Biochemist: Which surface of this CBS domain-containing protein does the 63-residue minibinder cover?

The target is: MARVVADATVADAASAMTAIDVGAVVVGDDERPAALISERDVVRVVASGKDPATVWATDVASTKLVWCDAEATIDQVAARMMDRYVRHILVERDGALVGIVSARDLLGVYSAYGADPETDSA

The starting binder is: SERFRELLALLAKKIEELRRLAERIARGGSATEEDRREARRIVEEDPEGIPPEVVEELRRRRQ

The two are predicted to dock like this:
Amino acid sequence: MARVVADATVADAASAMTAIDVGAVVVGDDERPAALISERDVVRVVASGKDPATVWATDVASTKLVWCDAEATIDQVAARMMDRYVRHILVERDGALVGIVSARDLLGVYSAYGADPETDSA
Amino acid sequence: SERFRELLALLAKKIEELRRLAERIARGGSATEEDRREARRIVEEDPEGIPPEVVEELRRRRQ
Repeated sequence: MARVVADATVADAASAMTAIDVGAVVVGDDERPAALISERDVVRVVASGKDPATVWATDVASTKLVWCDAEATIDQVAARMMDRYVRHILVERDGALVGIVSARDLLGVYSAYGADPETDSA
Repeated sequence: SERFRELLALLAKKIEELRRLAERIARGGSATEEDRREARRIVEEDPEGIPPEVVEELRRRRQ
């Protein structure tokens, strides 16, 4: 599970995202995370004129986390992203974080739907 | 459909712009004036995170 320590900077979070090739990481080491920082948050810090190396990840991370059940369908996840205006949704099973779905992940799935050999051959 | 593929390409392009800038910031440690201008443009062009055109088409496909 991709994460950064509770006292990480935004620059630290960006480095972690790049190192693991993900668009978001959770902040802290709690079993059920309370904060998520994303590539968009990093870019927003820069857009505001601040230096990412001088800003704490906890100061900009989202604490209004949007969750879905591990059994949720791709369409349900996409609808929730749109309704809640988020690009990442935390996936839970039995109250524990088991994954993060991003808008980028959805893009890959919807592209596969259009290019899936079984779908195209039907 | 052709329209749907065009919308997915738009979303992919915007996501890639975001990733490239975030990676440059991660490697550089600090932002240049050009980085700041690019960051502001990205956030202002798509404040909701998913372009409205893509949202509408996804909803249409699921009705």

Structural biologist: A mostly helical one, with hydrophobic patches around target Val43, Met82 and Leu107, bordered by charges such as Arg40 and Arg87. All structures and binding effects here are computed from a model's assessment of the interface, not measured.

Biochemist: What happens with L11A and E23K?

Structural biologist: Binder Leu11 rests on target Leu107, and Glu23 sits near the like charge of target Asp21. The pair is predicted to be neutral, so the parent sequence stays. Ala11 only grazes Leu107 while Lys23 forms a salt bridge with Asp21, so loss and gain may cancel.

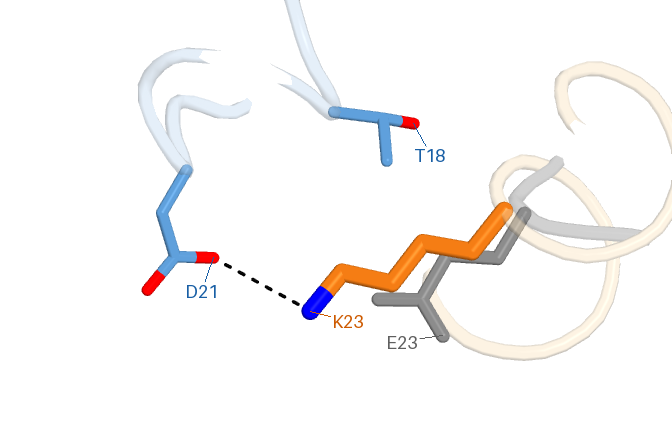
E23K near target Thr18 and Asp21, with the old side chain gray, the new one orange and target residues blue. Here and below, any dashes link polar atoms that lie close in one sampled model; the description keeps to bonds found in a majority of the models.

Biochemist: And L21M, in the first helix?

Structural biologist: Leu21 contacts target Val43. This mutant is predicted to bind more tightly and becomes the parent sequence. Met21 keeps that contact, while binder Ala22 and Ala26 gain target Val42 and Ser15. Flexible methionine may let the helix settle better.

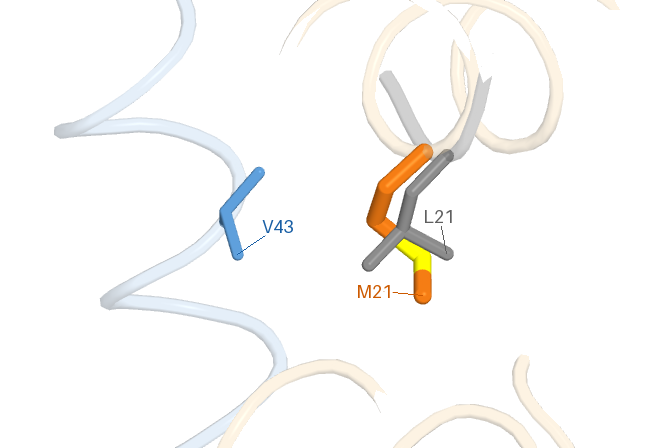
L21M beside target Val43.

Biochemist: What about L11M with G49W?

Structural biologist: Leu11 meets target Leu107, and loop residue Gly49 makes a backbone hydrogen bond to target Arg87. The mutant is inferior by the score. Met11 retains Leu107, but Trp49 trades the hydrogen bond for contact with target Tyr85. The loop may need glycine's flexibility, though either replacement could be responsible.

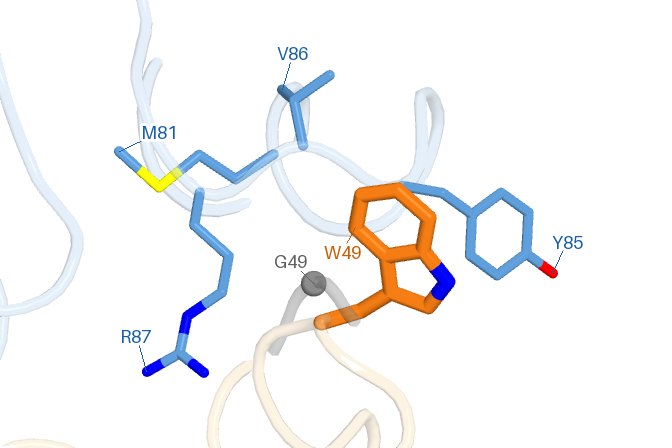
G49W with target Met81, Tyr85, Val86 and Arg87.

Biochemist: How do R36T and D46W fare?

Structural biologist: Arg36 lies against target Val46 and Gly49, while Asp46 forms salt bridges with target Arg40 and Arg87. The replacements are predicted to weaken binding. The binder shifts, Thr36 hardly reaches the target, and Trp46 keeps only the backbone hydrogen bond to Arg40. Lost packing and lost charge pairing may both contribute.

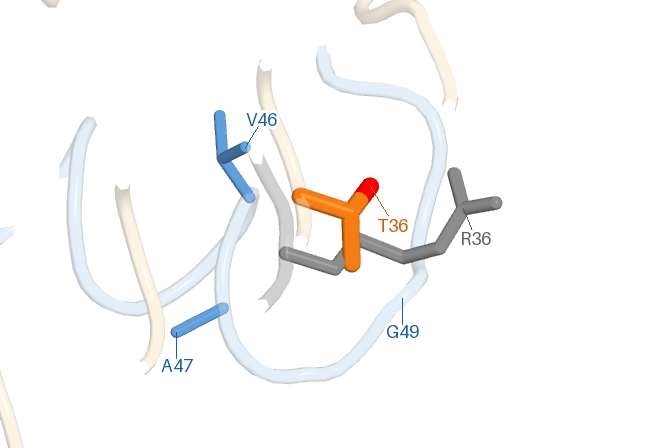
R36T near target Val46, Ala47 and Gly49.

Biochemist: What does L18F do?

Structural biologist: Leu18, in the first helix, touches target Arg40 and Val43. Phenylalanine is predicted to destabilize the complex. It adds target Glu39, but binder Val43 loses its backbone hydrogen bond to target Arg40, suggesting that the ring displaces its neighbors.

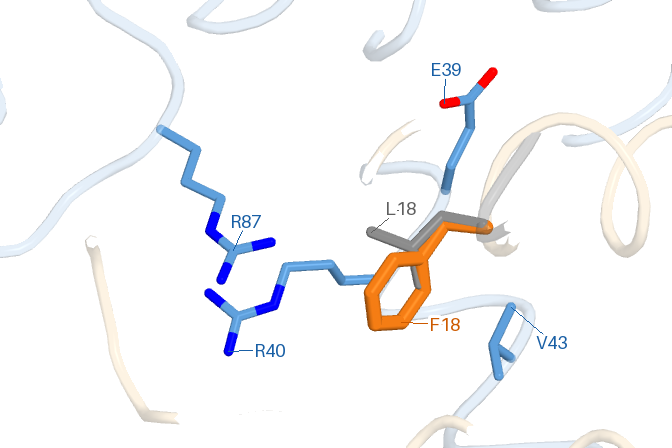
L18F among target Glu39, Arg40, Val43 and Arg87.

Biochemist: And I42L with E57G?

Structural biologist: Ile42, in the second helix, contacts target Val43, and Glu57, in the third, contacts target Tyr110. Together the replacements are predicted to be deleterious. Leu42 still meets Val43, but Gly57 has no lasting contact. Glycine may also loosen the helix, although its effect isn't isolated.

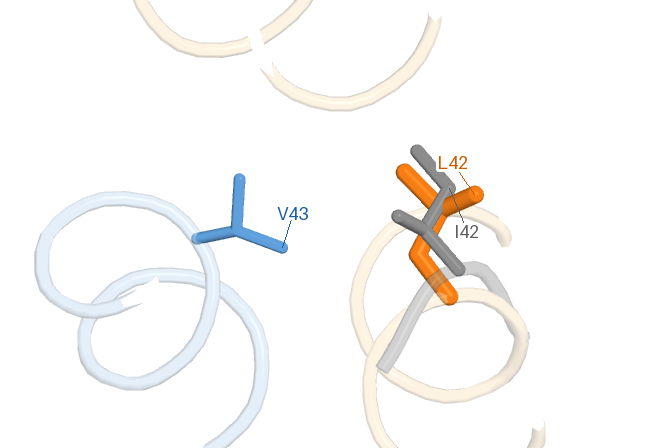
I42L beside target Val43.

Biochemist: What about D46E?

Structural biologist: Asp46 pairs with target Arg40 and Arg87. The mutant is predicted to bind more weakly. Glu46 keeps the Arg87 bridge and its backbone hydrogen bond but loses the Arg40 bridge. The extra methylene probably misplaces the charge.

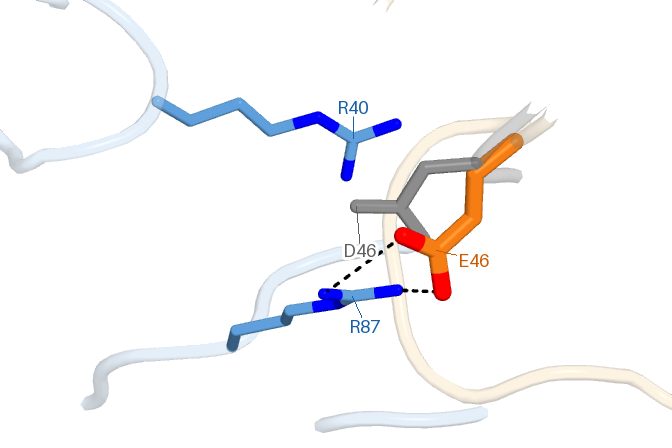
D46E with target Arg40 and Arg87.

Biochemist: And A22E?

Structural biologist: Ala22 faces target Glu39 and Val42. By the score, glutamate is inferior. It adds target Ala14 and Met17 and a hydrogen bond to Thr18, yet binder Phe4 and Leu8 lose target Tyr110. Extra bulk here may lever away the helix's other end.

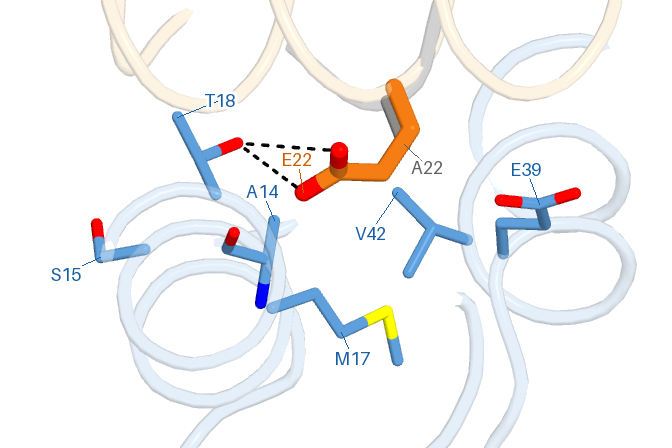
A22E among target Ala14, Met17, Thr18, Glu39 and Val42.

Biochemist: How does L18Y compare with the parent sequence?

Structural biologist: It replaces the leucine against target Arg40 and Val43, and is predicted to weaken binding. Tyr18 reaches target Glu39 and hydrogen bonds to Arg40, but binder Val43 again loses its own bond to that arginine. As with phenylalanine, the ring seems to fit poorly.

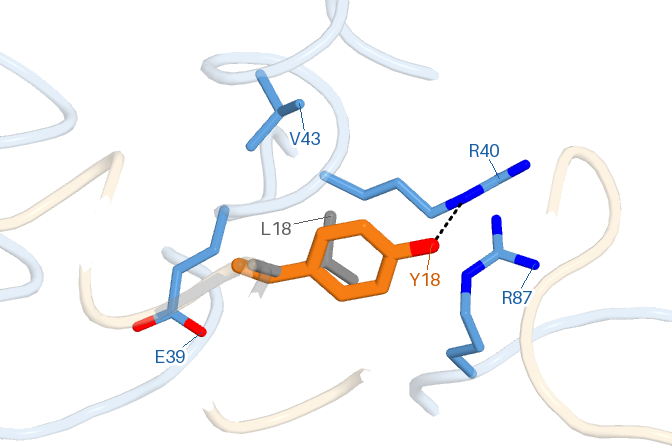
L18Y among target Glu39, Arg40, Val43 and Arg87.

Biochemist: What of A39V with R59I?

Structural biologist: Ala39 sits against target Val46 and Ala47, and Arg59 against target Asp75. This mutant is far inferior by the score. The model cannot place it reliably, so its contacts are unknown. Branched valine might crowd a close helix contact, or losing arginine beside an acidic residue might matter.

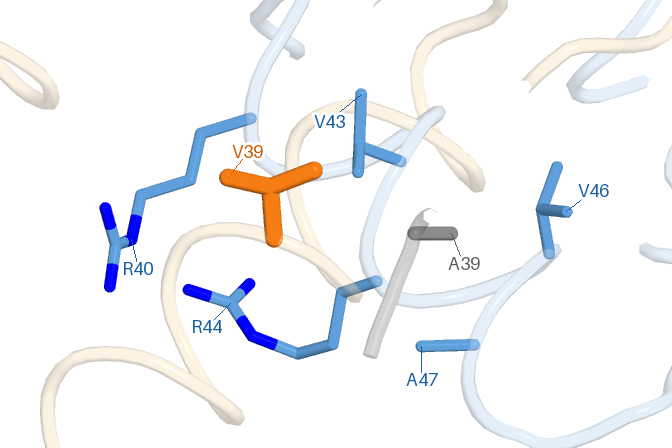
A39V laid onto the parent's pose, near target Val43, Val46 and Ala47.

Biochemist: And P51L with P52F?

Structural biologist: Both sit early in the third helix, where Pro51 has no consistent contact and Pro52 touches target Met82. The pair is predicted to strengthen binding and joins L21M in the parent sequence. The binder shifts, with Leu51 meeting target Arg87 and Ala103, and Phe52 covering target Met81, Met82, Tyr85, Val86 and Arg87. Hydrophobic burial and a backbone freed from proline may both help, but neither replacement can be credited alone.

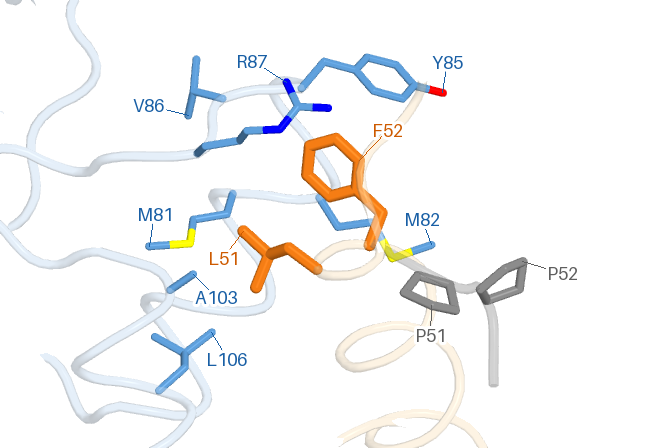
P51L and P52F, with the old binder laid onto the new pose, near target Met81, Met82, Tyr85, Arg87 and Ala103.

Biochemist: What does A22L do?

Structural biologist: Ala22 now touches just target Glu39. Leucine is predicted to be deleterious. It adds target Ala14, Met17 and Val42, but binder Phe4 and Leu8 lose target Tyr110. Glutamate does the same, which points to size more than charge.

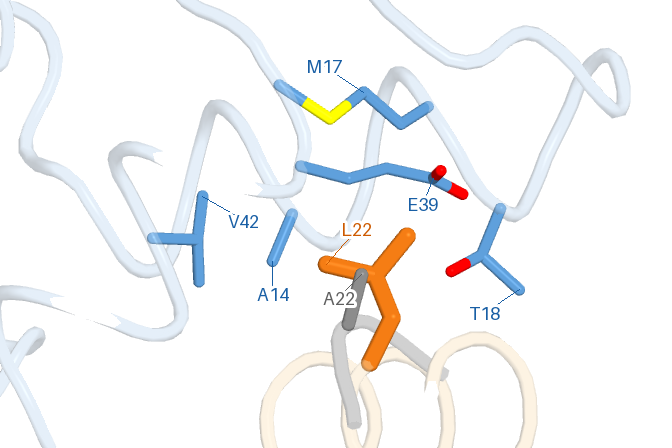
A22L among target Ala14, Met17, Glu39 and Val42.

Biochemist: How about K14H and I15L?

Structural biologist: Lys14 has no regular partner, while Ile15 contacts target Ala103, Arg104 and Leu107. The mutant is comparable by the score and isn't carried forward. His14 brushes target Arg87, and Leu15 keeps only Arg104, adding a backbone hydrogen bond to it. New salt bridges from the binder's loop may offset the lost packing.

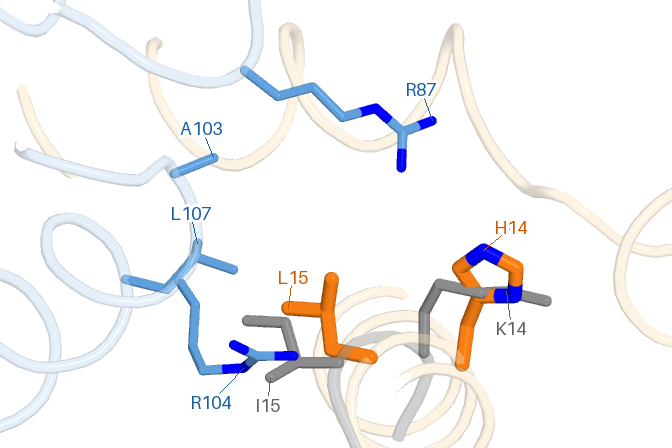
K14H and I15L with target Arg87, Ala103, Arg104 and Leu107.

Biochemist: And E23R with V55I?

Structural biologist: Glu23 touches target Thr18, and Val55 touches target Ala78 and Met82. The predicted effect is neutral, leaving the parent sequence unchanged. Arg23 adds a salt bridge to target Asp21, and Ile55 adds target Met81 and Leu106. The contacts don't explain why these gains bring no advantage.

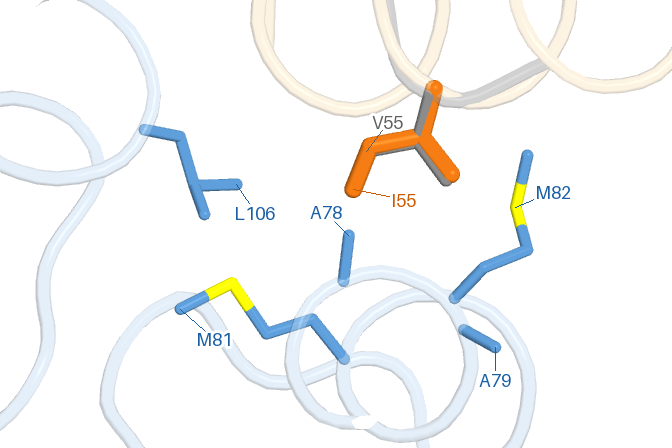
V55I among target Ala78, Met81, Met82 and Leu106.

Biochemist: What happens with L18H and F52S?

Structural biologist: Leu18 lies on target Arg40 and Val43, and Phe52 covers the patch around target Met82. Weaker binding is predicted. His18 adds target Glu39, as the other rings do, while Ser52 scarcely reaches Met82. Both replacements plausibly sacrifice hydrophobic fit.

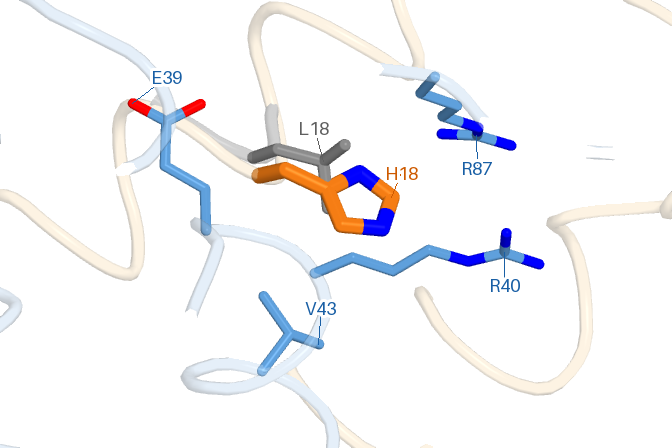
L18H among target Glu39, Arg40, Val43 and Arg87.

Biochemist: And L7R?

Structural biologist: Leu7, early in the first helix, makes no persistent target contact. The replacement is predicted to destabilize the complex. Arg7 finds no partner either, but nearby binder residues lose contacts with target Leu107 and Tyr110, so the effect is probably indirect.

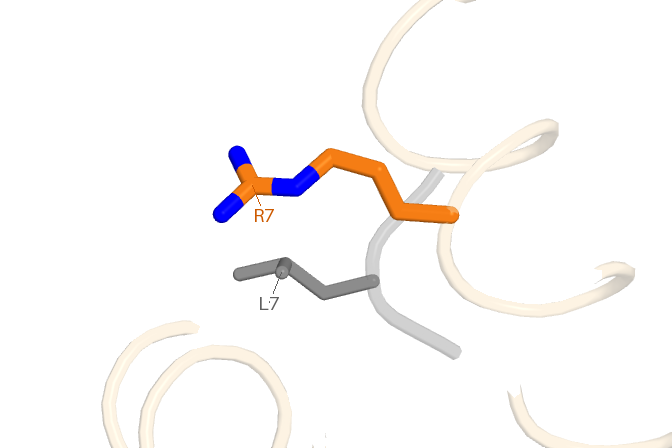
L7R, with no target residue close enough to draw.

Biochemist: What about L8F?

Structural biologist: Leu8 rests on target Leu107 and Tyr110. This mutant is inferior by the score. Phe8 keeps Leu107 but exchanges Tyr110 for target Pro117, and binder Phe4 also loses Tyr110. The larger ring may disrupt this hydrophobic cluster.

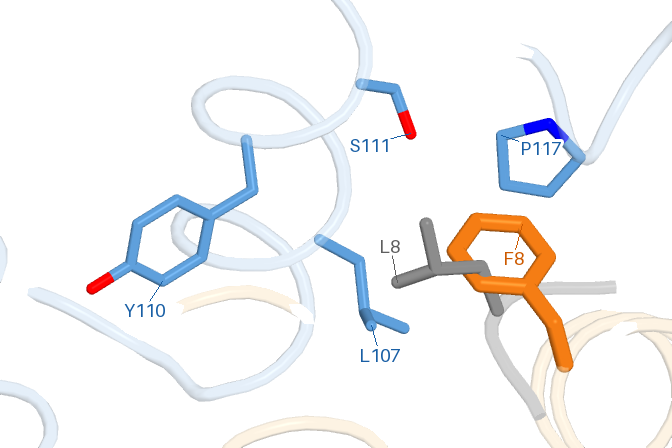
L8F with target Leu107, Tyr110, Ser111 and Pro117.

Biochemist: And L8N with A26L?

Structural biologist: Leu8 contacts target Leu107 and Tyr110, while Ala26 lies against target Ala14, Ser15 and Thr18, its backbone hydrogen bonded to Ser15. The pair is predicted to be strongly deleterious. No trustworthy arrangement emerges, so contacts can't tell us why. Asparagine may be too polar for its site, or leucine too large for alanine's.

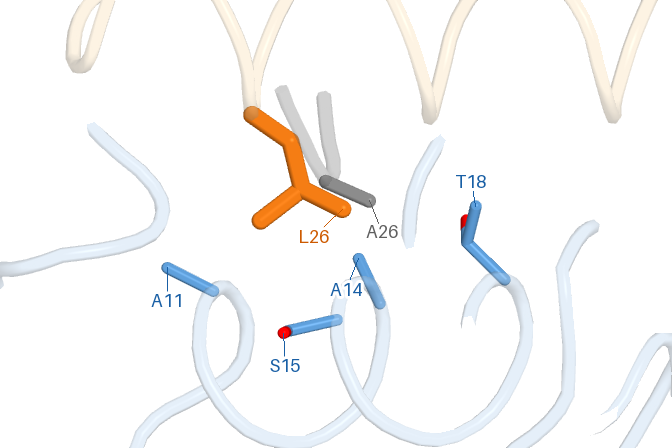
A26L near target Ala11, Ala14, Ser15 and Thr18.

Biochemist: Which design is best overall?

Structural biologist: The one carrying L21M, P51L and P52F. It is far superior to the start by the score, with a confidently predicted interface.

Its sequence is: SERFRELLALLAKKIEELRRMAERIARGGSATEEDRREARRIVEEDPEGILFEVVEELRRRRQ

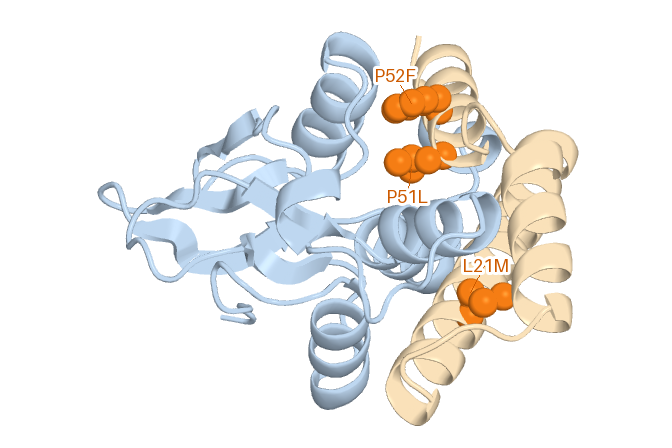
The final complex, with the target pale blue, the binder pale orange and the side chains changed by L21M, P51L and P52F as orange spheres.

Biochemist: So what does this target want from a binder?

Structural biologist: The predictions favor hydrophobic side chains of fitting size on each patch. Binder Phe4, Leu8, Leu11 and Ile15 cover the area around target Leu107 and Tyr110. Binder Leu18, Met21 and Ile42 surround target Val43, and binder Leu51 and Phe52 together cover the surface from target Met81 to Arg87.

They also favor keeping alanine at binder position 22 and aspartate at 46, near the target's arginines. Binder Ala26, Ala39 and Gly49 look worth preserving too, though that evidence comes from paired replacements. They argue against rings at binder positions 8 and 18, bulk at 22 and arginine at 7. Added contacts alone don't promise tighter predicted binding, especially when they cost packing or hydrogen bonds elsewhere.